# Reading an Antibody Interface on Dinitrogenase Iron-Molybdenum Cofactor, Mutation by Mutation

The target is dinitrogenase iron-molybdenum cofactor from the Terrabacteria group.

Target sequence: MRYAIAANGSDVAPHFGRCERYVIVDIANGAEVAREELANPGHEPGLLPRLLNEEGVAYVVAGGAGPRAVNLLAEMNMGIFVGISGSIDEAIERIIKGELEPGESTCEH

Starting antibody, heavy-chain and light-chain variable domains: VH: EVKLQESGGGLVQPGGSLKLSCATSGFDFSFYAMYWVRQTPEKRLEWVAYIRGVGSSTYYPDTVKGRFTISRDNAKNTLYLQMSRLKSEDTAMYYCARRNKHLALDYWGQGTTVTVSS VL: DIVLTQSPSSLSASLGDTITITCHASQNIYYMLSWYQQKPGNIPKLLIYKASDLHTGVPSRFSGSGSGTGFTLTISSLQPEDIATYYCQQYLSRPRTFGGGTKLEIK

Predicted starting complex, target first:
């Protein structure tokens, strides 16, 4: 299962589309088996969901996302966990343990 | 210093096989997706294979799918291209190239020539 | 497949000139386009990514522009070392495709 974690520094970013980068991780058999980074190419309508789909991402992890972004991800058969904060490594550990739970979005809009 | 060096090219008959190697150094090889790109005698550039940093995903254009296999050995910092059932249209200079975080090919090897001729 | 059509296929220019090379994509690729330079007898080298961002070490006389389907590479103050073939490449969708190239000569 492949996840894209929106990231600023060592932490999960508060907004899916306005992060520095995406940490792309593969989780299999209760372990992280791959990690790669993708610089955020910029915020254009439809671009980020399409690029993440080309990378084979199944789920996005971020603090928040707008309803349009969530709908575009869903149209491409990608899910999203919003309301996620803390370090990237903590988020990965919670994914591995099946303990990643969405909360309220950190986006103001 | 980032370095990429291909080897293993040569002359083969149609239907033959070759395995190309790309030795890498000067960077953490496992962090980078890699490509094989070929340049035909007409100077056209064509992508022929892609592999993720740990080999978890591979992709090929229809022109080589089923005949070419990309692989990597991250412990040896080496990328490979196994080519089978070679055709005259596979004659080209073959480059390995590194994909950077911006998805561009920022480093290319010197290339190795494959000639498919009877 | 996304087809990239470069124009012109070749051109000659004088030292100090400004020239432009175009690349047309058969469908919207946003700004997911790169430019490569291949000097005679040499390997391709990355010049520009994201349509307009200069790769490290590329002289500022190179610039790129465009989005969607229309893109340009501009070389100002043409130098002797700019003799090369220039290729565009789209990297939005697989298969990643290249333009046919533009051969630049300096007269």
């Amino acid at each position: 299962m492949r996840y894209a974690i929106a990231a600023n520094g060592s932490d999960v970013a508060p907004h899916f589309g306005r992060c520095e980068r995406y940490v792309i991780v593969d989780i299999a058999n209760g372990a992280e088996v791959a990690r790669e980074e993708l610089a955020n190419p910029g915020h254009e309508p439809g671009l980020l969901p399409r690029l993440l789909n080309e990378e084979g991402v199944a789920y996005v992890v971020a603090g928040g996302a707008g309803p349009r972004a969530v709908n575009l991800l869903a149209e491409m058969n990608m899910g999203i966990f919003v309301g996620i904060s803390g370090s990237i490594d903590e988020a990965i550990e919670r994914i591995i343990k099946g303990e990643l739970e969405p909360g309220e979005s950190t986006c103001e809009h | 210093e980032v370095k990429l060096q291909e080897s293993g090219g040569g002359l083969v008959q149609p239907g033959g096989s070759l395995k190309l190697s790309c030795a890498t150094s000067g960077f953490d090889f496992s962090f980078y997706a890699m490509y094989w790109v070929r340049q035909t005698p007409e100077k056209r550039l064509e992508w022929v294979a892609y592999i993720r940093g740990v080999g978890s995903s591979t992709y090929y254009p229809d022109t080589v799918k089923g005949r070419f296999t990309i692989s990597r050995d991250n412990a040896k910092n080496t990328l490979y291209l196994q080519m089978s059932r070679l055709k005259s249209e596979d004659t080209a200079m073959y480059y390995c190239a590194r994909r950077n975080k911006h998805l561009a090919l920022d480093y290319w090897g010197q290339g190795t020539t494959v000639t498919v001729s009877s | 497949d996304i087809v990239l059509t470069q124009s012109p296929s070749s051109l000659s220019a004088s030292l100090g000139d400004t020239i432009t090379i175009t690349c047309h994509a058969s469908q919207n690729i946003y700004y997911m386009l790169s430019w490569y330079q291949q000097k005679p007898g040499n390997i391709p080298k990355l010049l520009i990514y994201k349509a307009s961002d200069l790769h490290t070490g590329v002289p500022s006389r190179f610039s790129g522009s465009g989005s969607g389907t229309g893109f340009t590479l501009t070389i100002s103050s043409l130098q002797p070392e700019d003799i090369a073939t220039y290729y565009c490449q789209q990297y939005l969708s697989r298969p990643r495709t290249f333009g046919g190239g533009t051969k630049l000569e300096i007269k």

Every structure and every effect on binding described here was predicted by computer, not measured. Residues are numbered sequentially along each chain.

## CDR-H2 on the target's strands, and a first look at CDR-L3

Trial 1 makes two mutations in the starting design, which serves as the first reference: heavy-chain glycine 53 to aspartate and light-chain leucine 92 to glutamine. Gly53 has no steady contact with the target, while Leu92 rests against the target's Arg50. Together the mutations are predicted to weaken binding sharply, so the reference stays as it was. The model cannot place either new side chain with confidence. One likely factor is that glutamine is polar where leucine offered a greasy surface, but the pair cannot be separated.

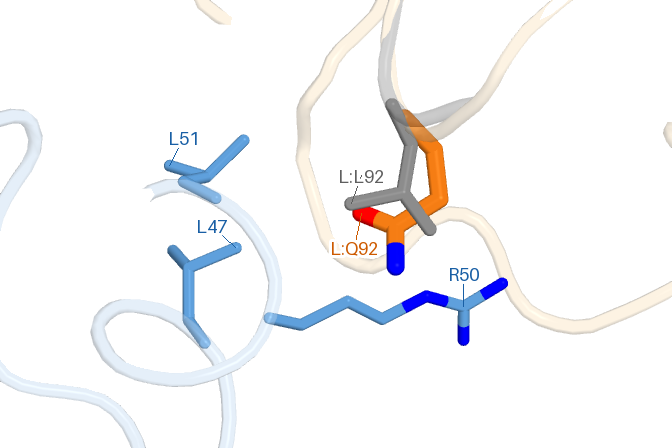
Light-chain leucine 92 to glutamine, laid onto the earlier design's pose, with the old side chain in gray, the new one in orange and the target's Leu47, Arg50 and Leu51 in blue. Only one of the repeated predictions is pictured each time, with dashes for its possible hydrogen bonds; the text counts only contacts that most of the models share.

Trial 2 has a single mutation, heavy-chain serine 56 to asparagine. Ser56 hydrogen-bonds to the target's Asp26. The variant is predicted to strengthen binding and becomes the new reference, so Asn56 is carried forward. Asparagine keeps the bond to Asp26, and light-chain Tyr30 gains one to the backbone of the target's Pro45. Asparagine is probably suited to this spot because it is also polar and reaches a little further than serine.

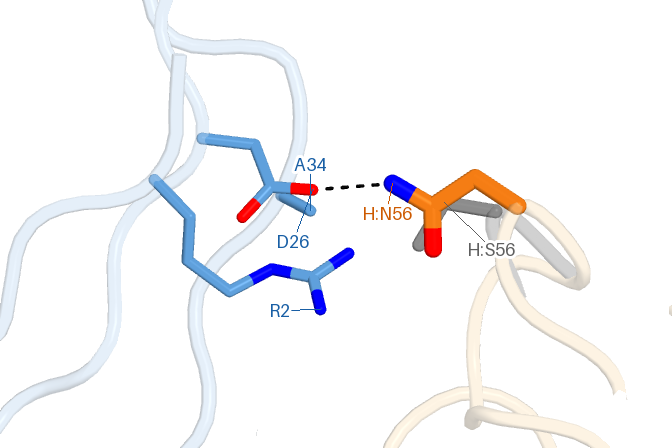
Heavy-chain serine 56 to asparagine, near the target's Arg2, Asp26 and Ala34.

Trial 3 changes heavy-chain arginine 52 to histidine and heavy-chain asparagine 56 to isoleucine. Arg52 forms salt bridges with the target's Asp26 and Glu36 and lies against Arg2, despite the like charge there. Asn56 holds its hydrogen bond to Asp26. The double mutant is expected to reduce affinity, and the reference is kept. His52 only grazes its surroundings, and Ile56 touches Asp26 without bonding to it. Histidine is mostly uncharged at neutral pH, which probably costs the salt bridges.

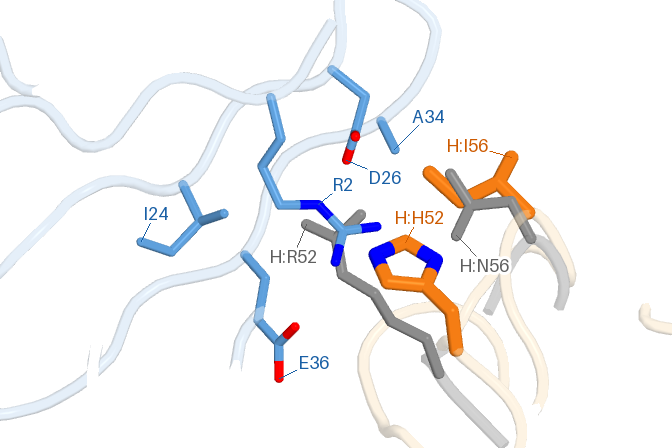
Heavy-chain arginine 52 to histidine and asparagine 56 to isoleucine, with the target's Arg2, Ile24, Asp26, Ala34 and Glu36.

Trial 4 tests position 52 alone: heavy-chain arginine 52 to asparagine, with the same two salt bridges at stake. By the model, this variant is much less likely to bind, and it is set aside. Asn52 still lies against the target's Arg2, but both salt bridges are gone, as are the hydrogen bonds from Asn56 to Asp26 and from heavy-chain Ser57 to Arg2. The likely reason is the lost positive charge, which asparagine cannot replace beside acidic residues.

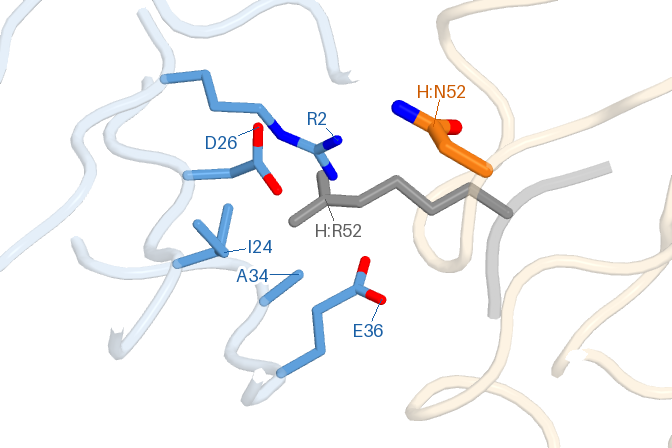
Heavy-chain arginine 52 to asparagine, with the target's Arg2, Ile24, Asp26, Ala34 and Glu36.

## CDR-L3 and CDR-L1 on the target's helices

Trial 5 moves to the light chain, with leucine 92 to valine and arginine 94 to leucine. Leu92 rests against the target's Arg50. Arg94 grips Glu54 with a salt bridge and with hydrogen bonds from both its side chain and its backbone. The pair is predicted to diminish binding by a wide margin, leaving the reference unchanged. Val92 keeps its contact with Arg50, but Leu94 merely leans on Glu54, and Tyr30 loses its bond to Pro45. An uncharged leucine cannot form a salt bridge, which may explain part of the drop.

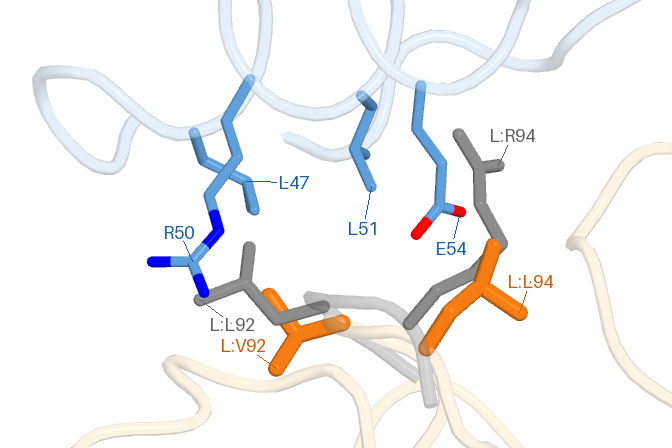
Light-chain leucine 92 to valine and arginine 94 to leucine, with the target's Leu47, Arg50, Leu51 and Glu54.

Trial 6 combines heavy-chain serine 57 to alanine, heavy-chain tyrosine 59 to phenylalanine and light-chain tyrosine 30 to glutamine. Ser57 hydrogen-bonds to the target's Arg2, Tyr59 hardly reaches Glu54, and Tyr30 sits against Glu44 and Leu47 while bonding to the backbone of Pro45. The triple mutant is expected to reduce affinity greatly and is not kept. None of the three new side chains has a dependable position in the model. Alanine cannot replace serine's side-chain hydrogen bond, and glutamine has no aromatic ring, but the share of each is unknown.

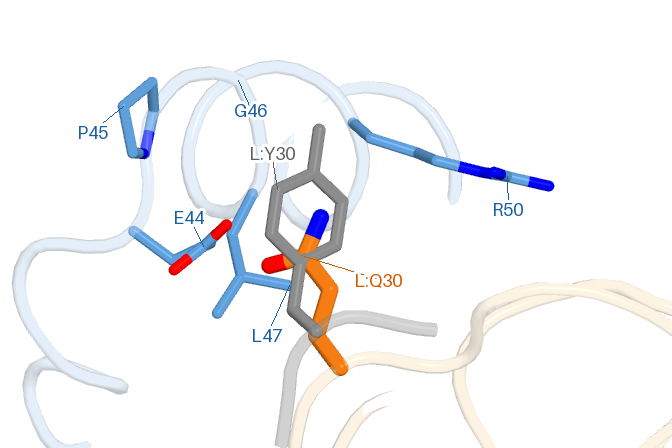
Light-chain tyrosine 30 to glutamine, with the target's Glu44, Pro45, Gly46, Leu47 and Arg50.

Trial 7 pairs heavy-chain leucine 103 to proline with light-chain tyrosine 31 to alanine. Leu103 rests on the target's Leu38. Tyr31 touches Pro41, Glu44 and Leu47 and hydrogen-bonds to the backbone of Pro41. Binding is predicted to weaken, and the reference stands. Pro103 still meets Leu38, while Ala31 has no steady contact. Heavy-chain Arg52 and Gly53 both gain contacts with Glu36, evidently without making up the difference. Alanine is probably too small to do tyrosine's work.

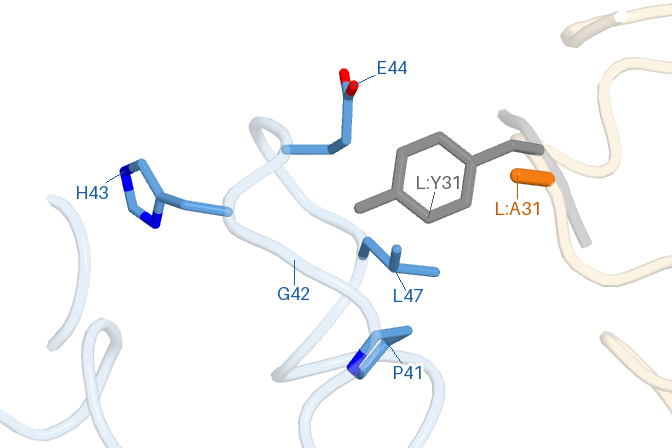
Light-chain tyrosine 31 to alanine, with the target's Pro41, Gly42, His43, Glu44 and Leu47.

Trial 8 is one mutation, light-chain arginine 94 to lysine, at the residue that grips the target's Glu54. The model expects affinity to stay about the same, so lysine is not carried forward. Lys94 keeps the salt bridge and both hydrogen bonds, though it no longer lies snugly against Glu54. Elsewhere, Tyr30 exchanges its bond to Pro45 for contact with Gly46, and Leu92 reaches Leu51. The simplest reading is that lysine preserves the positive charge.

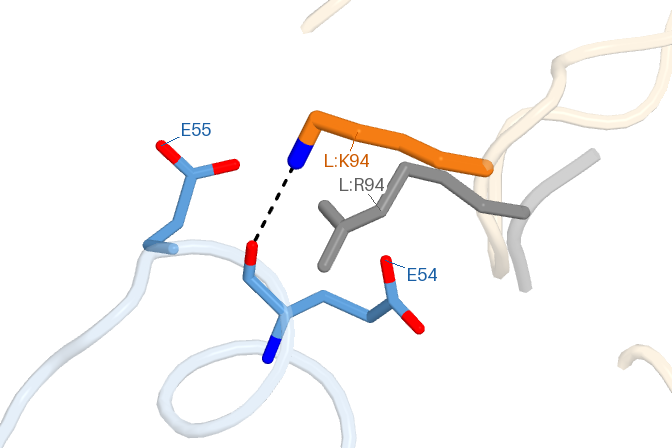
Light-chain arginine 94 to lysine, with the target's Glu54 and Glu55.

## CDR-L1, with CDR-H2 and CDR-H3

Trial 9 takes heavy-chain asparagine 56 to glycine and light-chain tyrosine 31 to glutamate. Asn56 bonds to the target's Asp26, and Tyr31 spans Pro41, Glu44 and Leu47. The double mutant is predicted to weaken binding severely, and the reference is retained. Gly56 has no side chain to offer and makes no steady contact. Glu31 ends up close to the target's Glu44, where two negative charges would be expected to repel each other.

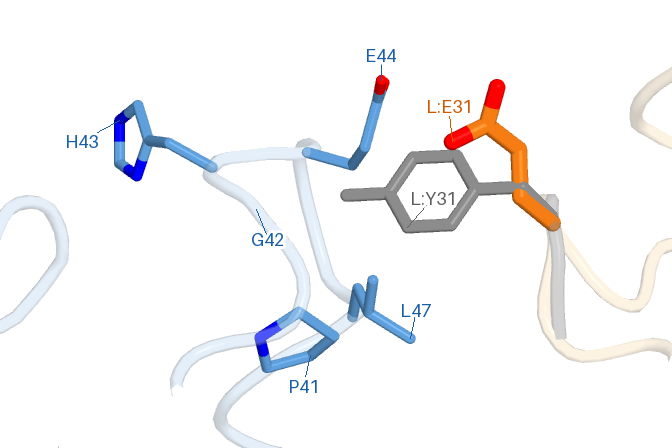
Light-chain tyrosine 31 to glutamate, with the target's Pro41, Gly42, His43, Glu44 and Leu47.

Trial 10 changes heavy-chain leucine 103 to phenylalanine and light-chain tyrosine 30 to leucine. Leu103 rests on the target's Leu38, and Tyr30 contacts Glu44, Leu47 and the backbone of Pro45. By the model, the pair is less likely to bind, and neither mutation is kept. Phe103 still covers Leu38, but Leu30 retains only Leu47. New contacts from heavy-chain Arg52 to Ile24 and from Asn56 to Arg2 do not offset this. Leucine lacks tyrosine's hydroxyl, which may matter beside Pro45.

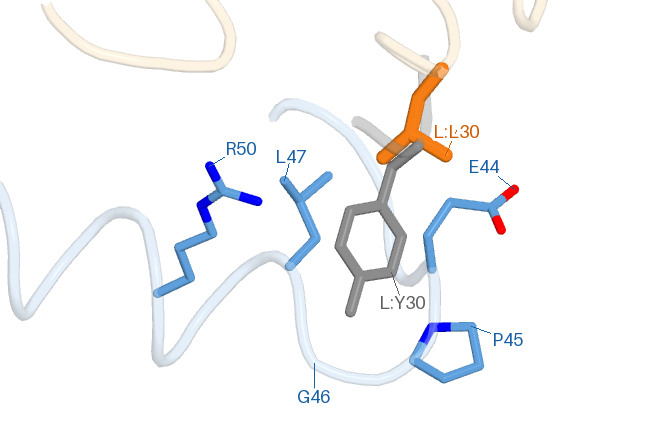
Light-chain tyrosine 30 to leucine, with the target's Glu44, Pro45, Gly46, Leu47 and Arg50.

Trial 11 joins heavy-chain glycine 53 to alanine with light-chain methionine 32 to isoleucine. Gly53 has no steady contact, and Met32 sits among the target's Pro41, Leu47 and Leu51. The combination is predicted to boost binding and becomes the reference, carrying Ala53 and Ile32 forward with Asn56. Ile32 keeps both leucines but leaves Pro41, and Ala53 still touches nothing steadily. Heavy-chain Lys101 and light-chain Leu92 gain contacts with Ala39 and Leu51, while Tyr30 loses Glu44 and Pro45. This mixed picture does not clearly explain the gain.

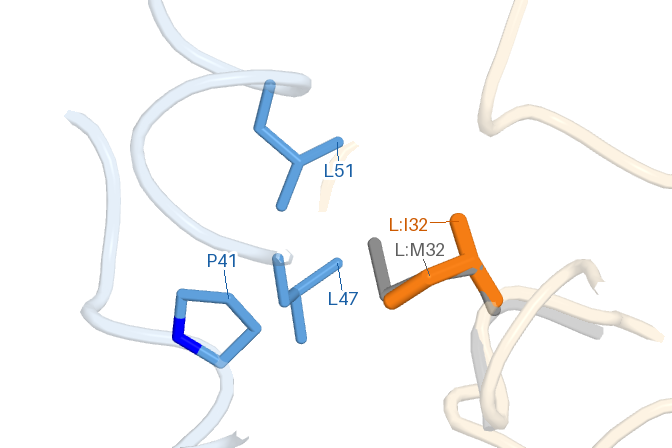
Light-chain methionine 32 to isoleucine, with the target's Pro41, Leu47 and Leu51.

## Arginine 99 in CDR-H3

Trial 12 isolates heavy-chain arginine 99 to leucine. Arg99 forms salt bridges with the target's Glu36 and Glu55. The mutation is expected to reduce affinity, so arginine stays. Leu99 finds no steady partner. Ala53 moves onto Glu36 and bonds to it through its backbone, but light-chain Arg94 loses some of its contact with Glu54. An uncharged side chain probably leaves the two glutamates poorly matched.

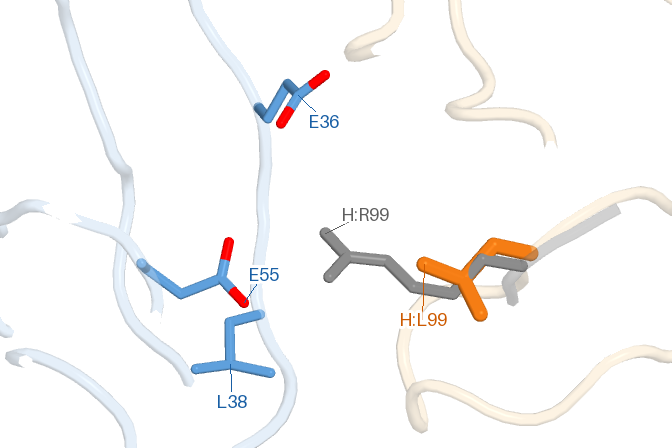
Heavy-chain arginine 99 to leucine, with the target's Glu36, Leu38 and Glu55.

Trial 13 has heavy-chain tyrosine 59 to asparagine and heavy-chain arginine 99 to isoleucine. Tyr59 only brushes the target's Glu54, while Arg99 holds its two salt bridges. Together they are predicted to diminish binding heavily, and the reference remains. Neither new residue makes a steady contact, and Ser57 loses its bond to Arg2, although Ala53 again engages Glu36. Isoleucine, like leucine, cannot supply the missing charge. Whether Asn59 adds to the loss is unclear.

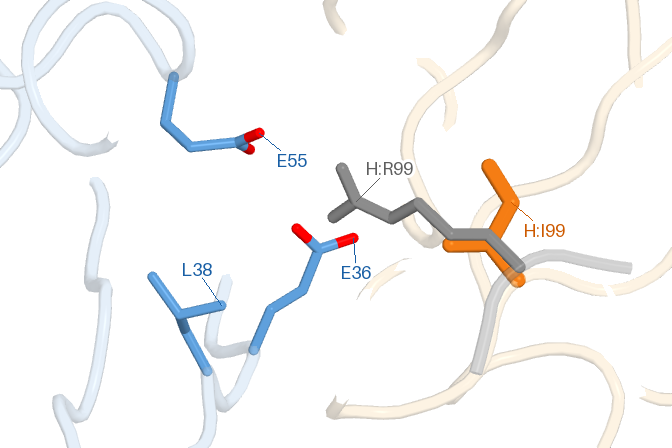
Heavy-chain arginine 99 to isoleucine, with the target's Glu36, Leu38 and Glu55.

## CDR-H3, CDR-H2 and the light-chain loops together

Trial 14 combines heavy-chain histidine 102 to asparagine, light-chain isoleucine 32 to glutamate and light-chain leucine 92 to tyrosine. His102 lightly touches the target's Ala39, Ile32 lies against Leu47 and Leu51, and Leu92 meets Arg50 and Leu51. The triple mutant is, by the model, far less likely to bind, and it is dropped. All three replacements lack a trustworthy placement. A charged glutamate is a poor match for two leucines, though its part in the result cannot be isolated.

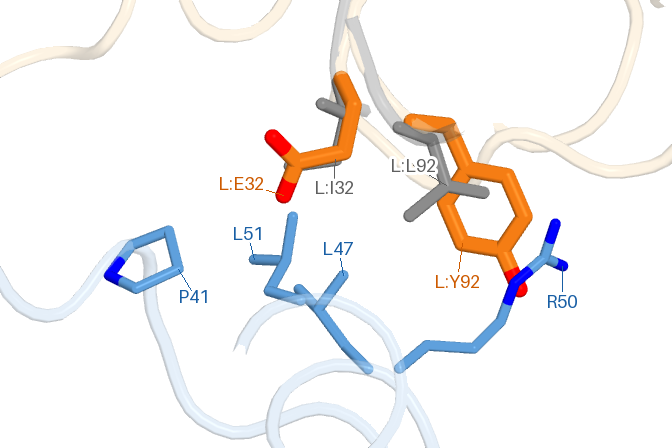
Light-chain leucine 92 to tyrosine and isoleucine 32 to glutamate, laid onto the earlier design's pose, with the target's Pro41, Leu47, Arg50 and Leu51.

Trial 15 brings heavy-chain serine 57 to glutamine, heavy-chain arginine 99 to histidine and light-chain arginine 94 to asparagine. Ser57 bonds to the target's Arg2, Arg99 bridges Glu36 and Glu55, and Arg94 holds Glu54. A large loss of binding is predicted, and nothing is carried forward. Gln57 scarcely meets Arg2, His99 has no steady contact, and Asn94 keeps only its backbone bond to Glu54. Light-chain Arg96 gains a salt bridge with Glu55, but Arg52 loses the one with Glu36. Reduced positive charge facing the glutamates is a plausible cause.

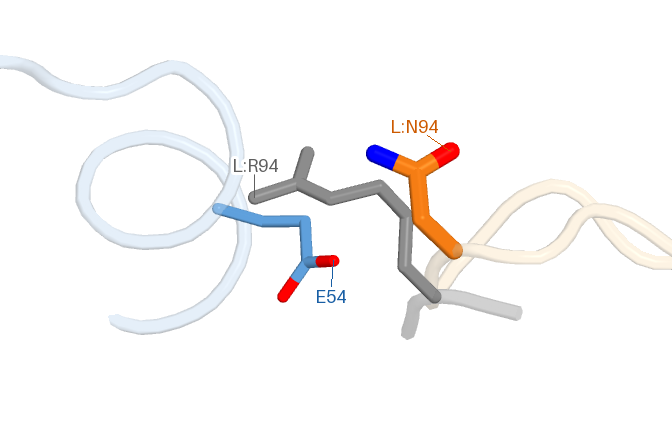
Light-chain arginine 94 to asparagine, with the target's Glu54.

Trial 16 changes heavy-chain arginine 52 to proline, light-chain tyrosine 30 to lysine and light-chain lysine 50 to glycine. Arg52 bridges the target's Asp26 and Glu36, Tyr30 sits on Leu47, and Lys50 hydrogen-bonds to the backbone of Pro41. The set is predicted to weaken binding drastically, and the reference holds. The model gives no reliable position for any of the three. Proline carries no charge and glycine no side chain, so both would be expected to lose the original interactions.

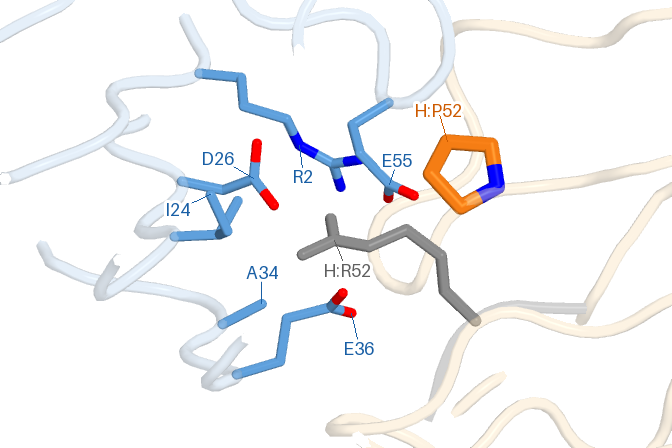
Heavy-chain arginine 52 to proline, with the target's Arg2, Ile24, Asp26, Ala34, Glu36 and Glu55.

## CDR-H3 beside the target's alanine 39

Trial 17 is heavy-chain histidine 102 to isoleucine, where histidine makes only light contact with the target's Ala39. The variant is expected to reduce affinity, and histidine is kept. Ile102 touches Ala39 just as lightly. Arg52 and Tyr30 pick up contacts with Glu36 and Glu44, while Lys101 and Ile32 lose theirs with Ala39 and Leu51. These contacts do not settle why the prediction falls.

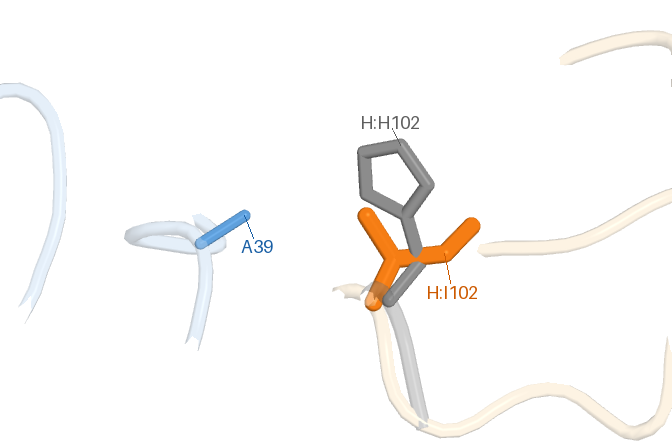
Heavy-chain histidine 102 to isoleucine, with the target's Ala39.

Trial 18 makes three heavy-chain mutations: phenylalanine 31 to serine, threonine 58 to alanine and lysine 101 to serine. Phe31 and Thr58 have no steady contact, while Lys101 lies against the target's Ala39 and pairs with it backbone to backbone. The trio is predicted to enhance affinity, and all three mutations enter the reference. Ser101 keeps the backbone pairing and now touches Glu37, Ser31 skims Arg35 and Glu36, and Ala58 remains without contact. Arg52 swaps its salt bridge with Asp26 for one with Glu55, and Ala53 bonds to Glu36 through its backbone. The backbone pairing probably survives because it does not depend on the side chain, but no single mutation can claim the gain.

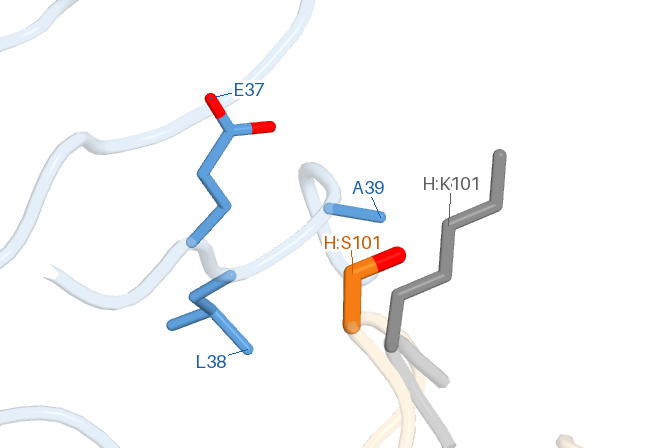
Heavy-chain lysine 101 to serine, with the target's Glu37, Leu38 and Ala39.

## The final design

The overall best is the design from trial 18, predicted to bind far better than the start. It carries heavy-chain Ser31, Ala53, Asn56, Ala58 and Ser101, and light-chain Ile32.

Final antibody, heavy-chain and light-chain variable domains: VH: EVKLQESGGGLVQPGGSLKLSCATSGFDFSSYAMYWVRQTPEKRLEWVAYIRAVGNSAYYPDTVKGRFTISRDNAKNTLYLQMSRLKSEDTAMYYCARRNSHLALDYWGQGTTVTVSS VL: DIVLTQSPSSLSASLGDTITITCHASQNIYYILSWYQQKPGNIPKLLIYKASDLHTGVPSRFSGSGSGTGFTLTISSLQPEDIATYYCQQYLSRPRTFGGGTKLEIK

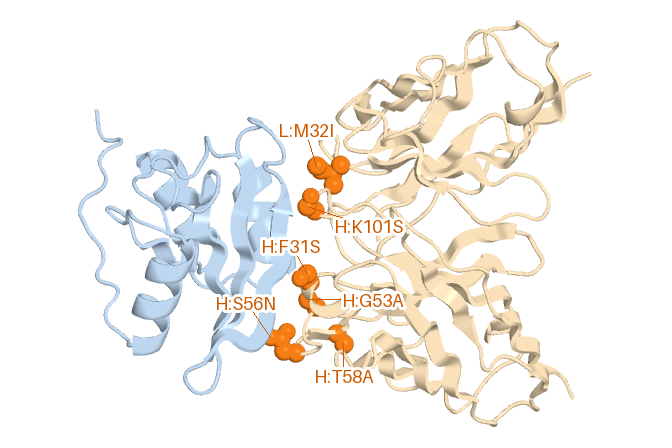
The whole final complex, with the target in pale blue, the antibody in pale orange and the side chains that differ from the start as orange spheres.

## What this target wants from a binder

The predictions favor positive charge facing the target's acidic residues. Heavy-chain Arg52 and Arg99 are the best supported, since replacing either one alone with a neutral residue lowers predicted binding, most severely at 52. Light-chain position 94 also appears to want a positive charge: lysine does about as well as arginine, while leucine and asparagine appear only in weaker combinations.

Light-chain positions 30 and 31 seem to suit tyrosine, which can touch Glu44 and Leu47 and hydrogen-bond nearby. Every replacement tried there came with other mutations and a predicted loss, so this lesson is provisional. Light-chain 32 and 92 favor greasy side chains against the helix. Isoleucine at 32 was part of a gain, and leucine remains the safest choice at 92, where even valine appeared in a losing pair.

In CDR-H2, asparagine at 56 is favored on its own evidence, and a small alanine at 53 is at least tolerated. Serine at 57 is worth keeping for its bond to Arg2, though it was never tested alone. In CDR-H3, serine is acceptable at 101, histidine is preferred to isoleucine at 102, and leucine remains the choice at 103.

The clearest thing to avoid is neutralizing the key arginines. Acidic side chains also look risky: aspartate at heavy-chain 53 and glutamate at light-chain 31 or 32 each appeared in a sharply weakened variant, although always alongside other mutations.